# Editing a nanobody against a DUF393 domain-containing protein

The starting design is a 116-residue nanobody that sits against helices, loops and a strand of a DUF393 domain-containing protein from Pseudobdellovibrionaceae.

Target: MNNMETEQKLKVYYDGLCVLCSKEMDHYKRQKGAELISFLDICAKDFDAAKEGVDPIQVHKIMHVRRTDGGLATRVDAFIEIWNVLPKYNRAAKIAKNPFVRKGLDFGYSMFAKVRPFLPRNKAADDCKNSPYCIR

Starting nanobody: QVQLVESGGGLVQPRGSLRLSCAASGFTDDIYLMSWYRQAPGKEREMVSTISRSGKLTNYSDSVKGRFTISRDNAKNTVYLHMNSLKPEDTAVYYCNALLGDDSPWGQGTQVTVSS

Here is the predicted structure of the unmutated complex.
Amino acid sequence: MNNMETEQKLKVYYDGLCVLCSKEMDHYKRQKGAELISFLDICAKDFDAAKEGVDPIQVHKIMHVRRTDGGLATRVDAFIEIWNVLPKYNRAAKIAKNPFVRKGLDFGYSMFAKVRPFLPRNKAADDCKNSPYCIR
Amino acid sequence: QVQLVESGGGLVQPRGSLRLSCAASGFTDDIYLMSWYRQAPGKEREMVSTISRSGKLTNYSDSVKGRFTISRDNAKNTVYLHMNSLKPEDTAVYYCNALLGDDSPWGQGTQVTVSS
Repeated sequence: MNNMETEQKLKVYYDGLCVLCSKEMDHYKRQKGAELISFLDICAKDFDAAKEGVDPIQVHKIMHVRRTDGGLATRVDAFIEIWNVLPKYNRAAKIAKNPFVRKGLDFGYSMFAKVRPFLPRNKAADDCKNSPYCIR
Repeated sequence: QVQLVESGGGLVQPRGSLRLSCAASGFTDDIYLMSWYRQAPGKEREMVSTISRSGKLTNYSDSVKGRFTISRDNAKNTVYLHMNSLKPEDTAVYYCNALLGDDSPWGQGTQVTVSS
């Protein structure tokens, strides 16, 4: 109905139960330009992977960002999308275009992804039943 | 240096419409974001709407969602705020702001008055 007045924001899908991931997203939320980003906690009770058009398993394994044209960016590309929106990080986005820097970032992300299951998780949340990967 | 000039303000009746313009000049290639803010008498300046350089990303405060639309014309280096369904509560000086790395220049403002 109100298509012309609808906000068009970058959607960032993040794991709210991961302590490190949440702290990184909280840092981005405080930056100038963050008002152009919608941060969606994939562990929230109202999160619906089907409505968001993301794979419910993959969205928990790797970083996903949805562009306004409907395309998905994952892994390092997801962070580059965030950095392009946040002026403080725009230079990092440009540097990441360098093939050697990008190769290093891709390698670093792959190593992080292997370690990520062993990182601390936020156990303060009382209700974890809405996440398919929530450990009871 | 970037200079910002707002225009389009005025007196309007409730439920009326106005279009504000913010023309940017100077080294505009460095602008990341353009925003509209407003300040009513005795109140703090508040964000109204923000638009990215490309025009693809937008944000609105809850008080103006569904009534105001931000847009830009990159050929003219101009950002617009289309204001519809105006209320007396929208009465304020409207300021344009640009974000340029470490600098955030402001325009001089344009008065919008919605009669009560």

All structures and binding changes here come from computation, not from experiment. Residues are numbered sequentially along each chain, without an antibody scheme.

In the binder's CDR2 loop, Leu57 rests on target Lys9, Leu36 and Val85, while Thr58 and Asn59 hydrogen-bond to target Gln8 and Lys9, respectively. CDR1 and CDR3 both reach target Pro87, and framework Lys65 forms a salt bridge with target Glu7. Each round edits the reference, meaning the best binder so far.

## The CDR1 and CDR3 contacts

Q: What happens when Leu33 changes to Trp in CDR1?

A: Predicted binding is much weaker, so the reference stands. Leu33 lies against target Leu36, whereas the variant cannot be placed reliably. The indole may be too bulky for this spot.

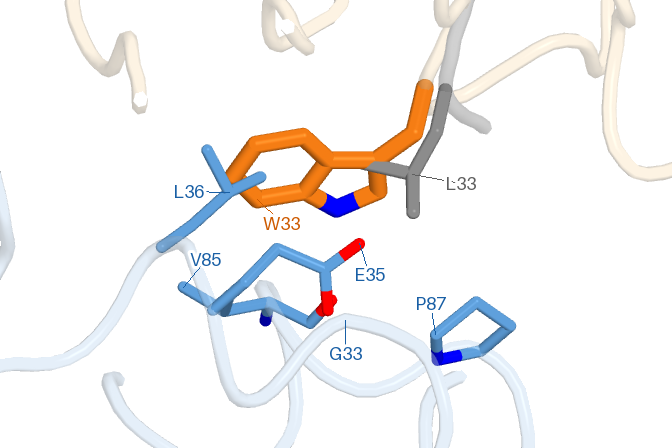
Leu33 to Trp, overlaid on the earlier pose, with the old side chain gray, the new one orange and target residues, including Leu36 and Pro87, blue. In every panel, a dashed line is a polar contact in that particular model; the text follows the consensus of the predictions, so the two can differ.

Q: What about Leu99 to Tyr in CDR3?

A: The calculation strongly favors it, and Tyr99 enters the reference. Like leucine, it contacts target Lys32 and Pro87, and binder Leu33 now meets that lysine too. The ring plausibly gives the proline and the lysine's hydrocarbon stem a better-fitting surface.

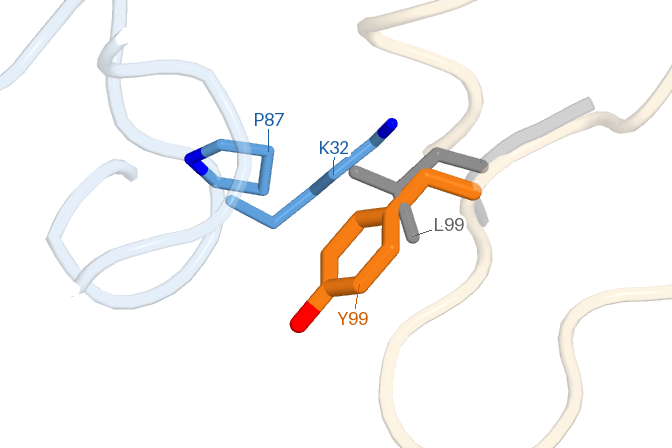
Leu99 to Tyr beside target Lys32 and Pro87.

## CDR2 and its neighbors

Q: How does Leu57 to Ser fare in CDR2?

A: It is predicted to be very damaging and is dropped. In the reference, Leu57 nestles among target Lys9, Leu10, Leu36 and Val85; with serine, no dependable pose emerges. A small polar group probably cannot cover this largely nonpolar patch.

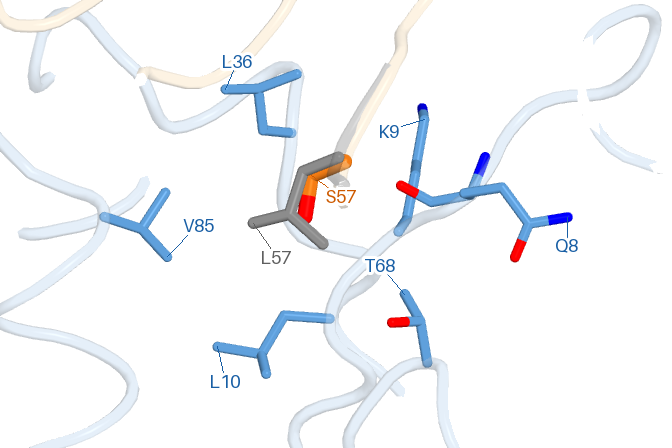
Leu57 to Ser, overlaid on the earlier pose near target Lys9, Leu10, Leu36 and Val85.

Q: What follows from Ser35 to Gly in CDR1?

A: The calculation strongly disfavors this edit. Ser35 hydrogen-bonds to target Lys32, while glycine makes no lasting contact. Both the lost hydroxyl and a looser backbone could contribute.

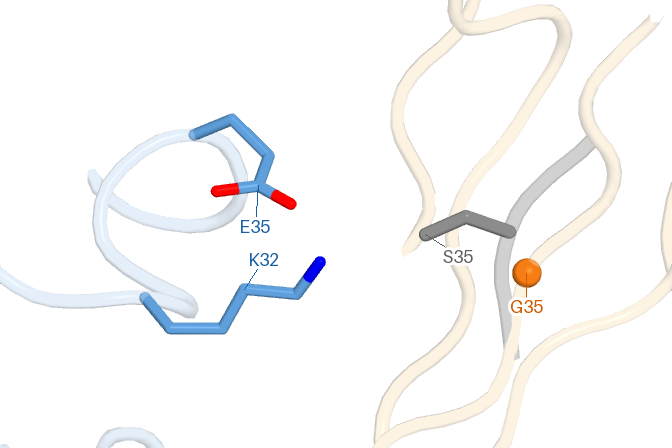
Ser35 to Gly with target Lys32 and Glu35.

Q: And Asn59 to Asp in CDR2?

A: Predicted binding is weaker. Both residues lie against target Lys9 and Glu35, and the hydrogen bond to that lysine becomes a salt bridge. However, the new negative charge sits near target Glu7, and repulsion may outweigh the gain.

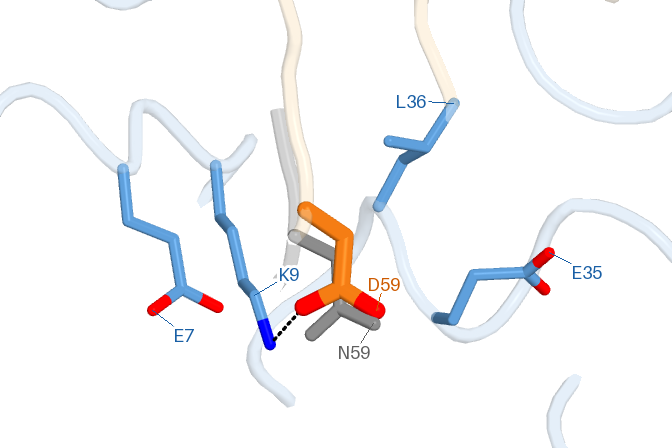
Asn59 to Asp among target Glu7, Lys9 and Glu35.

Q: What does Lys56 to Tyr do in the same loop?

A: It is disfavored, so Lys56 stays. Either side chain only grazes target Gln8 and Thr68, but binder Thr50 loses its hydrogen bond to target Glu35, suggesting an indirect cost.

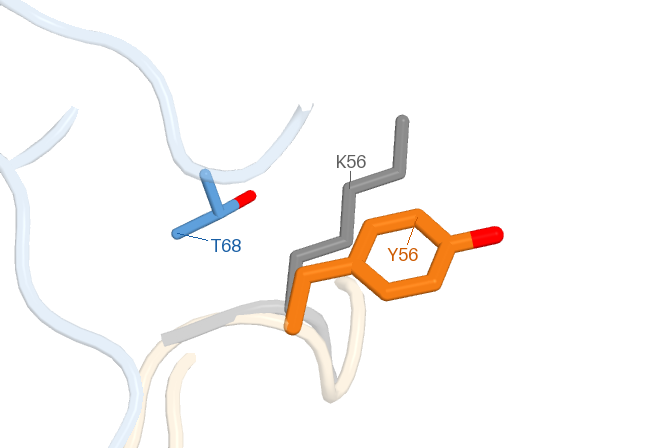
Lys56 to Tyr near target Thr68.

## Across the three loops

Q: How does Leu100 to Asp in CDR3 turn out?

A: It is predicted to be advantageous and is carried forward. Neither residue holds a contact with the target, but binder Asp103 gains a salt bridge to target Lys32. The edit may shift the loop or make it more attractive to that positive charge.

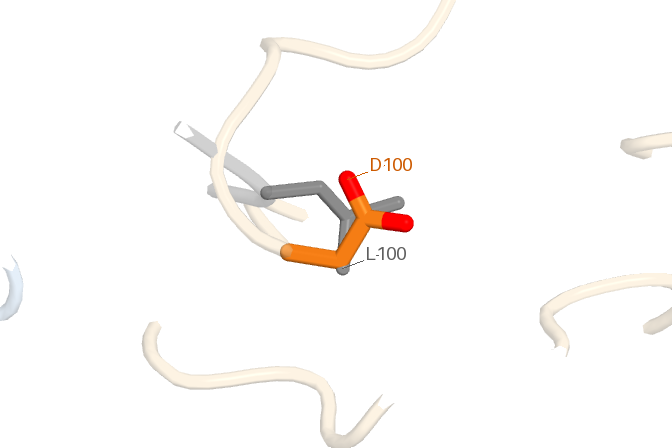
Leu100 to Asp, with no target residue near enough to show.

Q: What comes of Leu57 to Tyr in CDR2?

A: Predicted binding is about the same, and the reference keeps leucine. Tyrosine preserves the contacts with target Lys9, Leu10, Leu36 and Val85 and also reaches target Thr68, to no evident benefit.

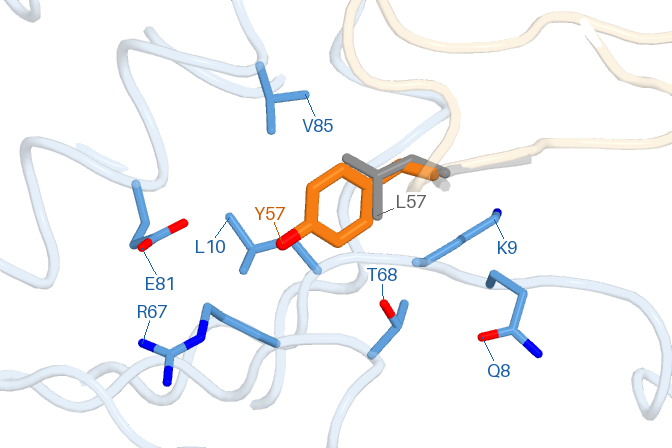
Leu57 to Tyr with target Lys9, Leu10, Thr68 and Val85.

Q: And Ile31 to Asn in CDR1?

A: The calculation is essentially indifferent, so Ile31 remains. Isoleucine has no persistent partner, whereas asparagine touches target Asn90. An added contact need not improve a design.

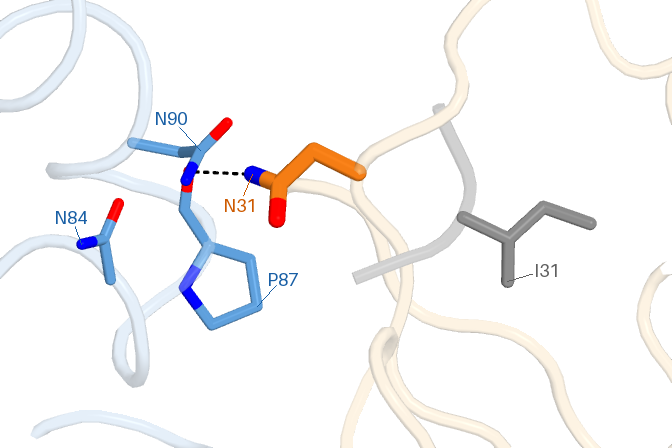
Ile31 to Asn near target Asn84, Pro87 and Asn90, with the old binder overlaid on the new pose.

Q: What happens next door, with Tyr32 to Arg?

A: The edit is predicted to be tolerated, without gain, and is not kept. Tyr32 touches target Pro87 and Asn90 in the starting design but has no stable contact in the current reference. Arginine merely brushes that pair, so little seems to be at stake.

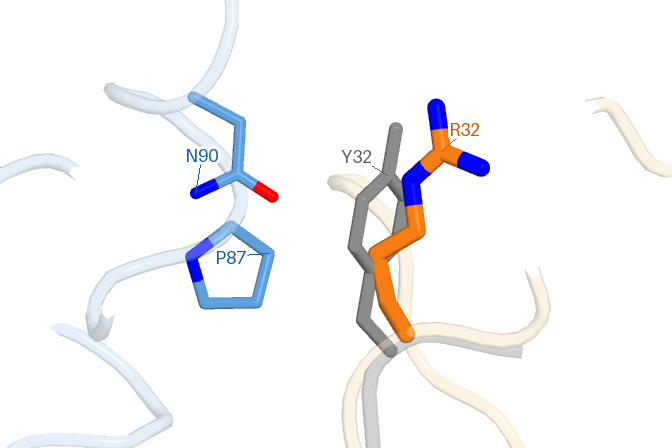
Tyr32 to Arg beside target Pro87 and Asn90.

## The CDR2 face

Q: How does Leu57 to Phe fare?

A: Predicted binding is far weaker. Phenylalanine keeps leucine's partners and adds target Gln8 and Thr68, while binder Thr50 loses its packing against target Glu35. Size alone cannot explain this, since tyrosine is tolerated. Tyrosine's hydroxyl may suit the patch's polar rim, but the contacts do not settle the matter.

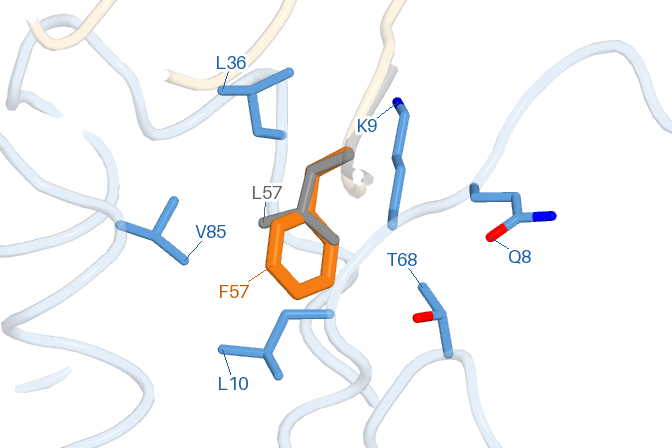
Leu57 to Phe among target Gln8, Lys9, Leu10, Leu36, Thr68 and Val85.

Q: What about Ser52 to Leu?

A: This is heavily disfavored by the calculation. Serine skims target Leu36, while leucine presses against target Leu36 and Val85. Binder Thr50 meanwhile stops packing against target Glu35 and Leu36, so the larger side chain may crowd out its neighbor.

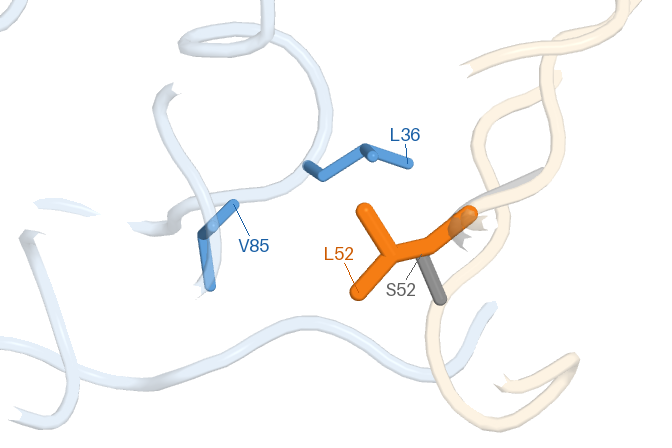
Ser52 to Leu with target Leu36 and Val85.

Q: What does Leu57 to Lys do?

A: It is predicted to be severely damaging. Leucine's fit against target Lys9, Leu10, Leu36 and Val85 gives way to an uncertain pose. A positive charge is probably unwelcome on nonpolar surface beside another lysine.

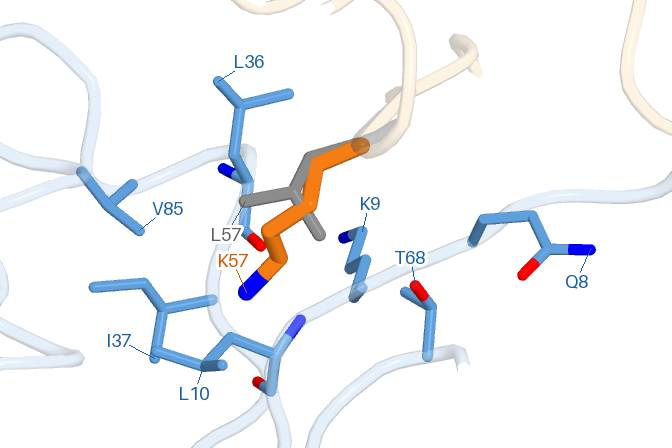
Leu57 to Lys, overlaid on the earlier pose near target Lys9, Leu10, Leu36 and Val85.

Q: And Lys56 to Arg?

A: Predicted binding hardly moves, and the reference is unchanged. Arginine retains the charge and the glancing contact with target Gln8 and Thr68. Binder Thr50 loses its packing against target Leu36, at no apparent cost in this round.

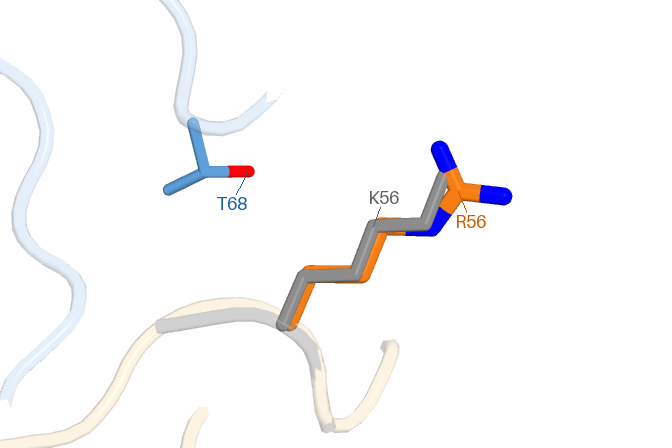
Lys56 to Arg near target Thr68.

## Around target Pro87 and the periphery

Q: What follows from Tyr99 to Trp in CDR3?

A: The calculation disfavors it, and tyrosine stays. Both rings lie against target Lys32 and Pro87, so the contacts offer no clear explanation. The larger indole may simply fit less well.

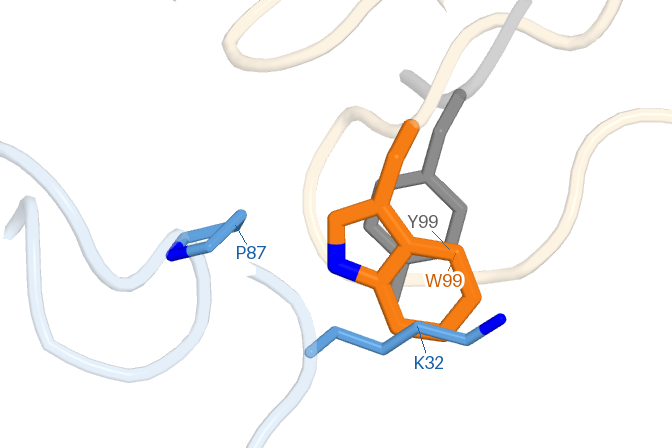
Tyr99 to Trp beside target Lys32 and Pro87.

Q: How does Arg53 to His in CDR2 turn out?

A: It is predicted to be neutral and is not adopted. A faint contact with target Asn90 disappears. Binder Ile31 gains packing against target Asn84 while binder Thr50 loses packing against target Glu35, and these shifts may offset each other.

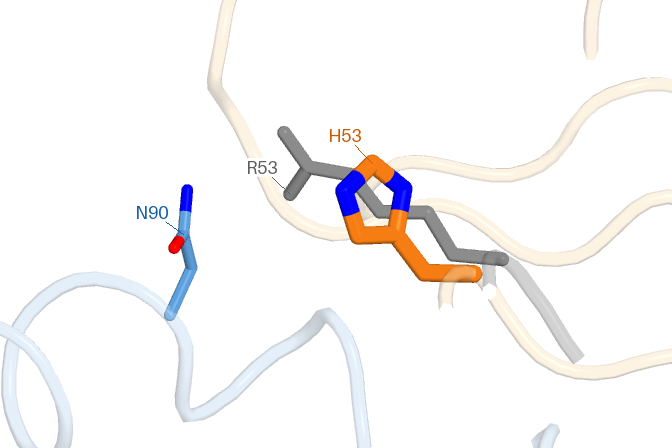
Arg53 to His near target Asn90.

Q: What happens with Asp29 to Phe in CDR1?

A: Predicted binding is stronger, making this the new reference. Neither side chain engages the target consistently, so the contacts leave the gain unexplained. An effect on loop shape is one possibility.

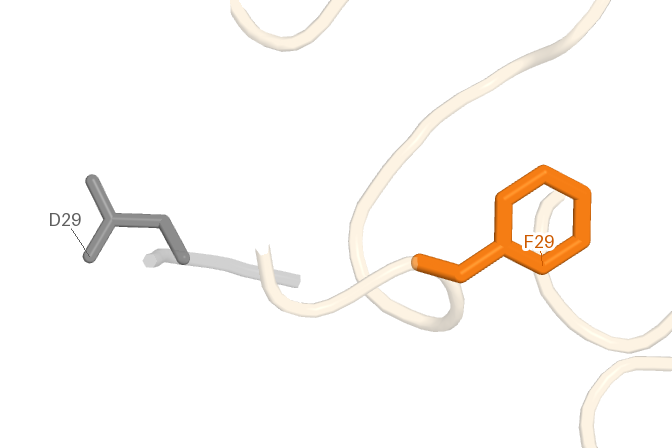
Asp29 to Phe, with the old binder overlaid on the new pose and no target residue near enough to show.

## The whole interface

The best design overall combines Leu99 to Tyr, Leu100 to Asp and Asp29 to Phe, and its predicted binding is much stronger than the starting design's, with a confidently modelled interface.

Final nanobody: QVQLVESGGGLVQPRGSLRLSCAASGFTFDIYLMSWYRQAPGKEREMVSTISRSGKLTNYSDSVKGRFTISRDNAKNTVYLHMNSLKPEDTAVYYCNAYDGDDSPWGQGTQVTVSS

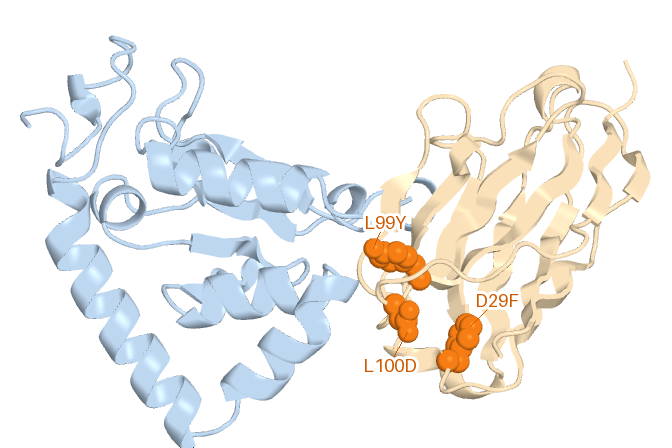
The final complex, with the target pale blue, the binder pale orange and the side chains that differ from the start as orange spheres.

The predictions favor a binder anchored through CDR2. Leu57 covers target Lys9, Leu10, Leu36 and Val85, and tyrosine is the only tolerated replacement among those tried. Thr50 meets target Glu35 and Leu36, Thr58 bonds to the target backbone at Thr6 and Gln8, and neutral Asn59 bonds to target Lys9. Framework Tyr60 and Lys65 hold target Glu7.

Across the site, the predictions prefer tyrosine to leucine or tryptophan at binder position 99, against target Lys32 and Pro87. That lysine also takes hydrogen bonds with binder Tyr37 and Asn97 and a salt bridge with binder Asp103. Binder Asp100 and Phe29 are favored without steady contacts of their own.

On the binder, the calculations advise against Ser, Lys or Phe at 57, Trp at 33, Gly at 35, Leu at 52, Tyr at 56 and Asp at 59. They reward side chains that suit the existing fit, and extra contacts alone are no assurance of stronger predicted binding.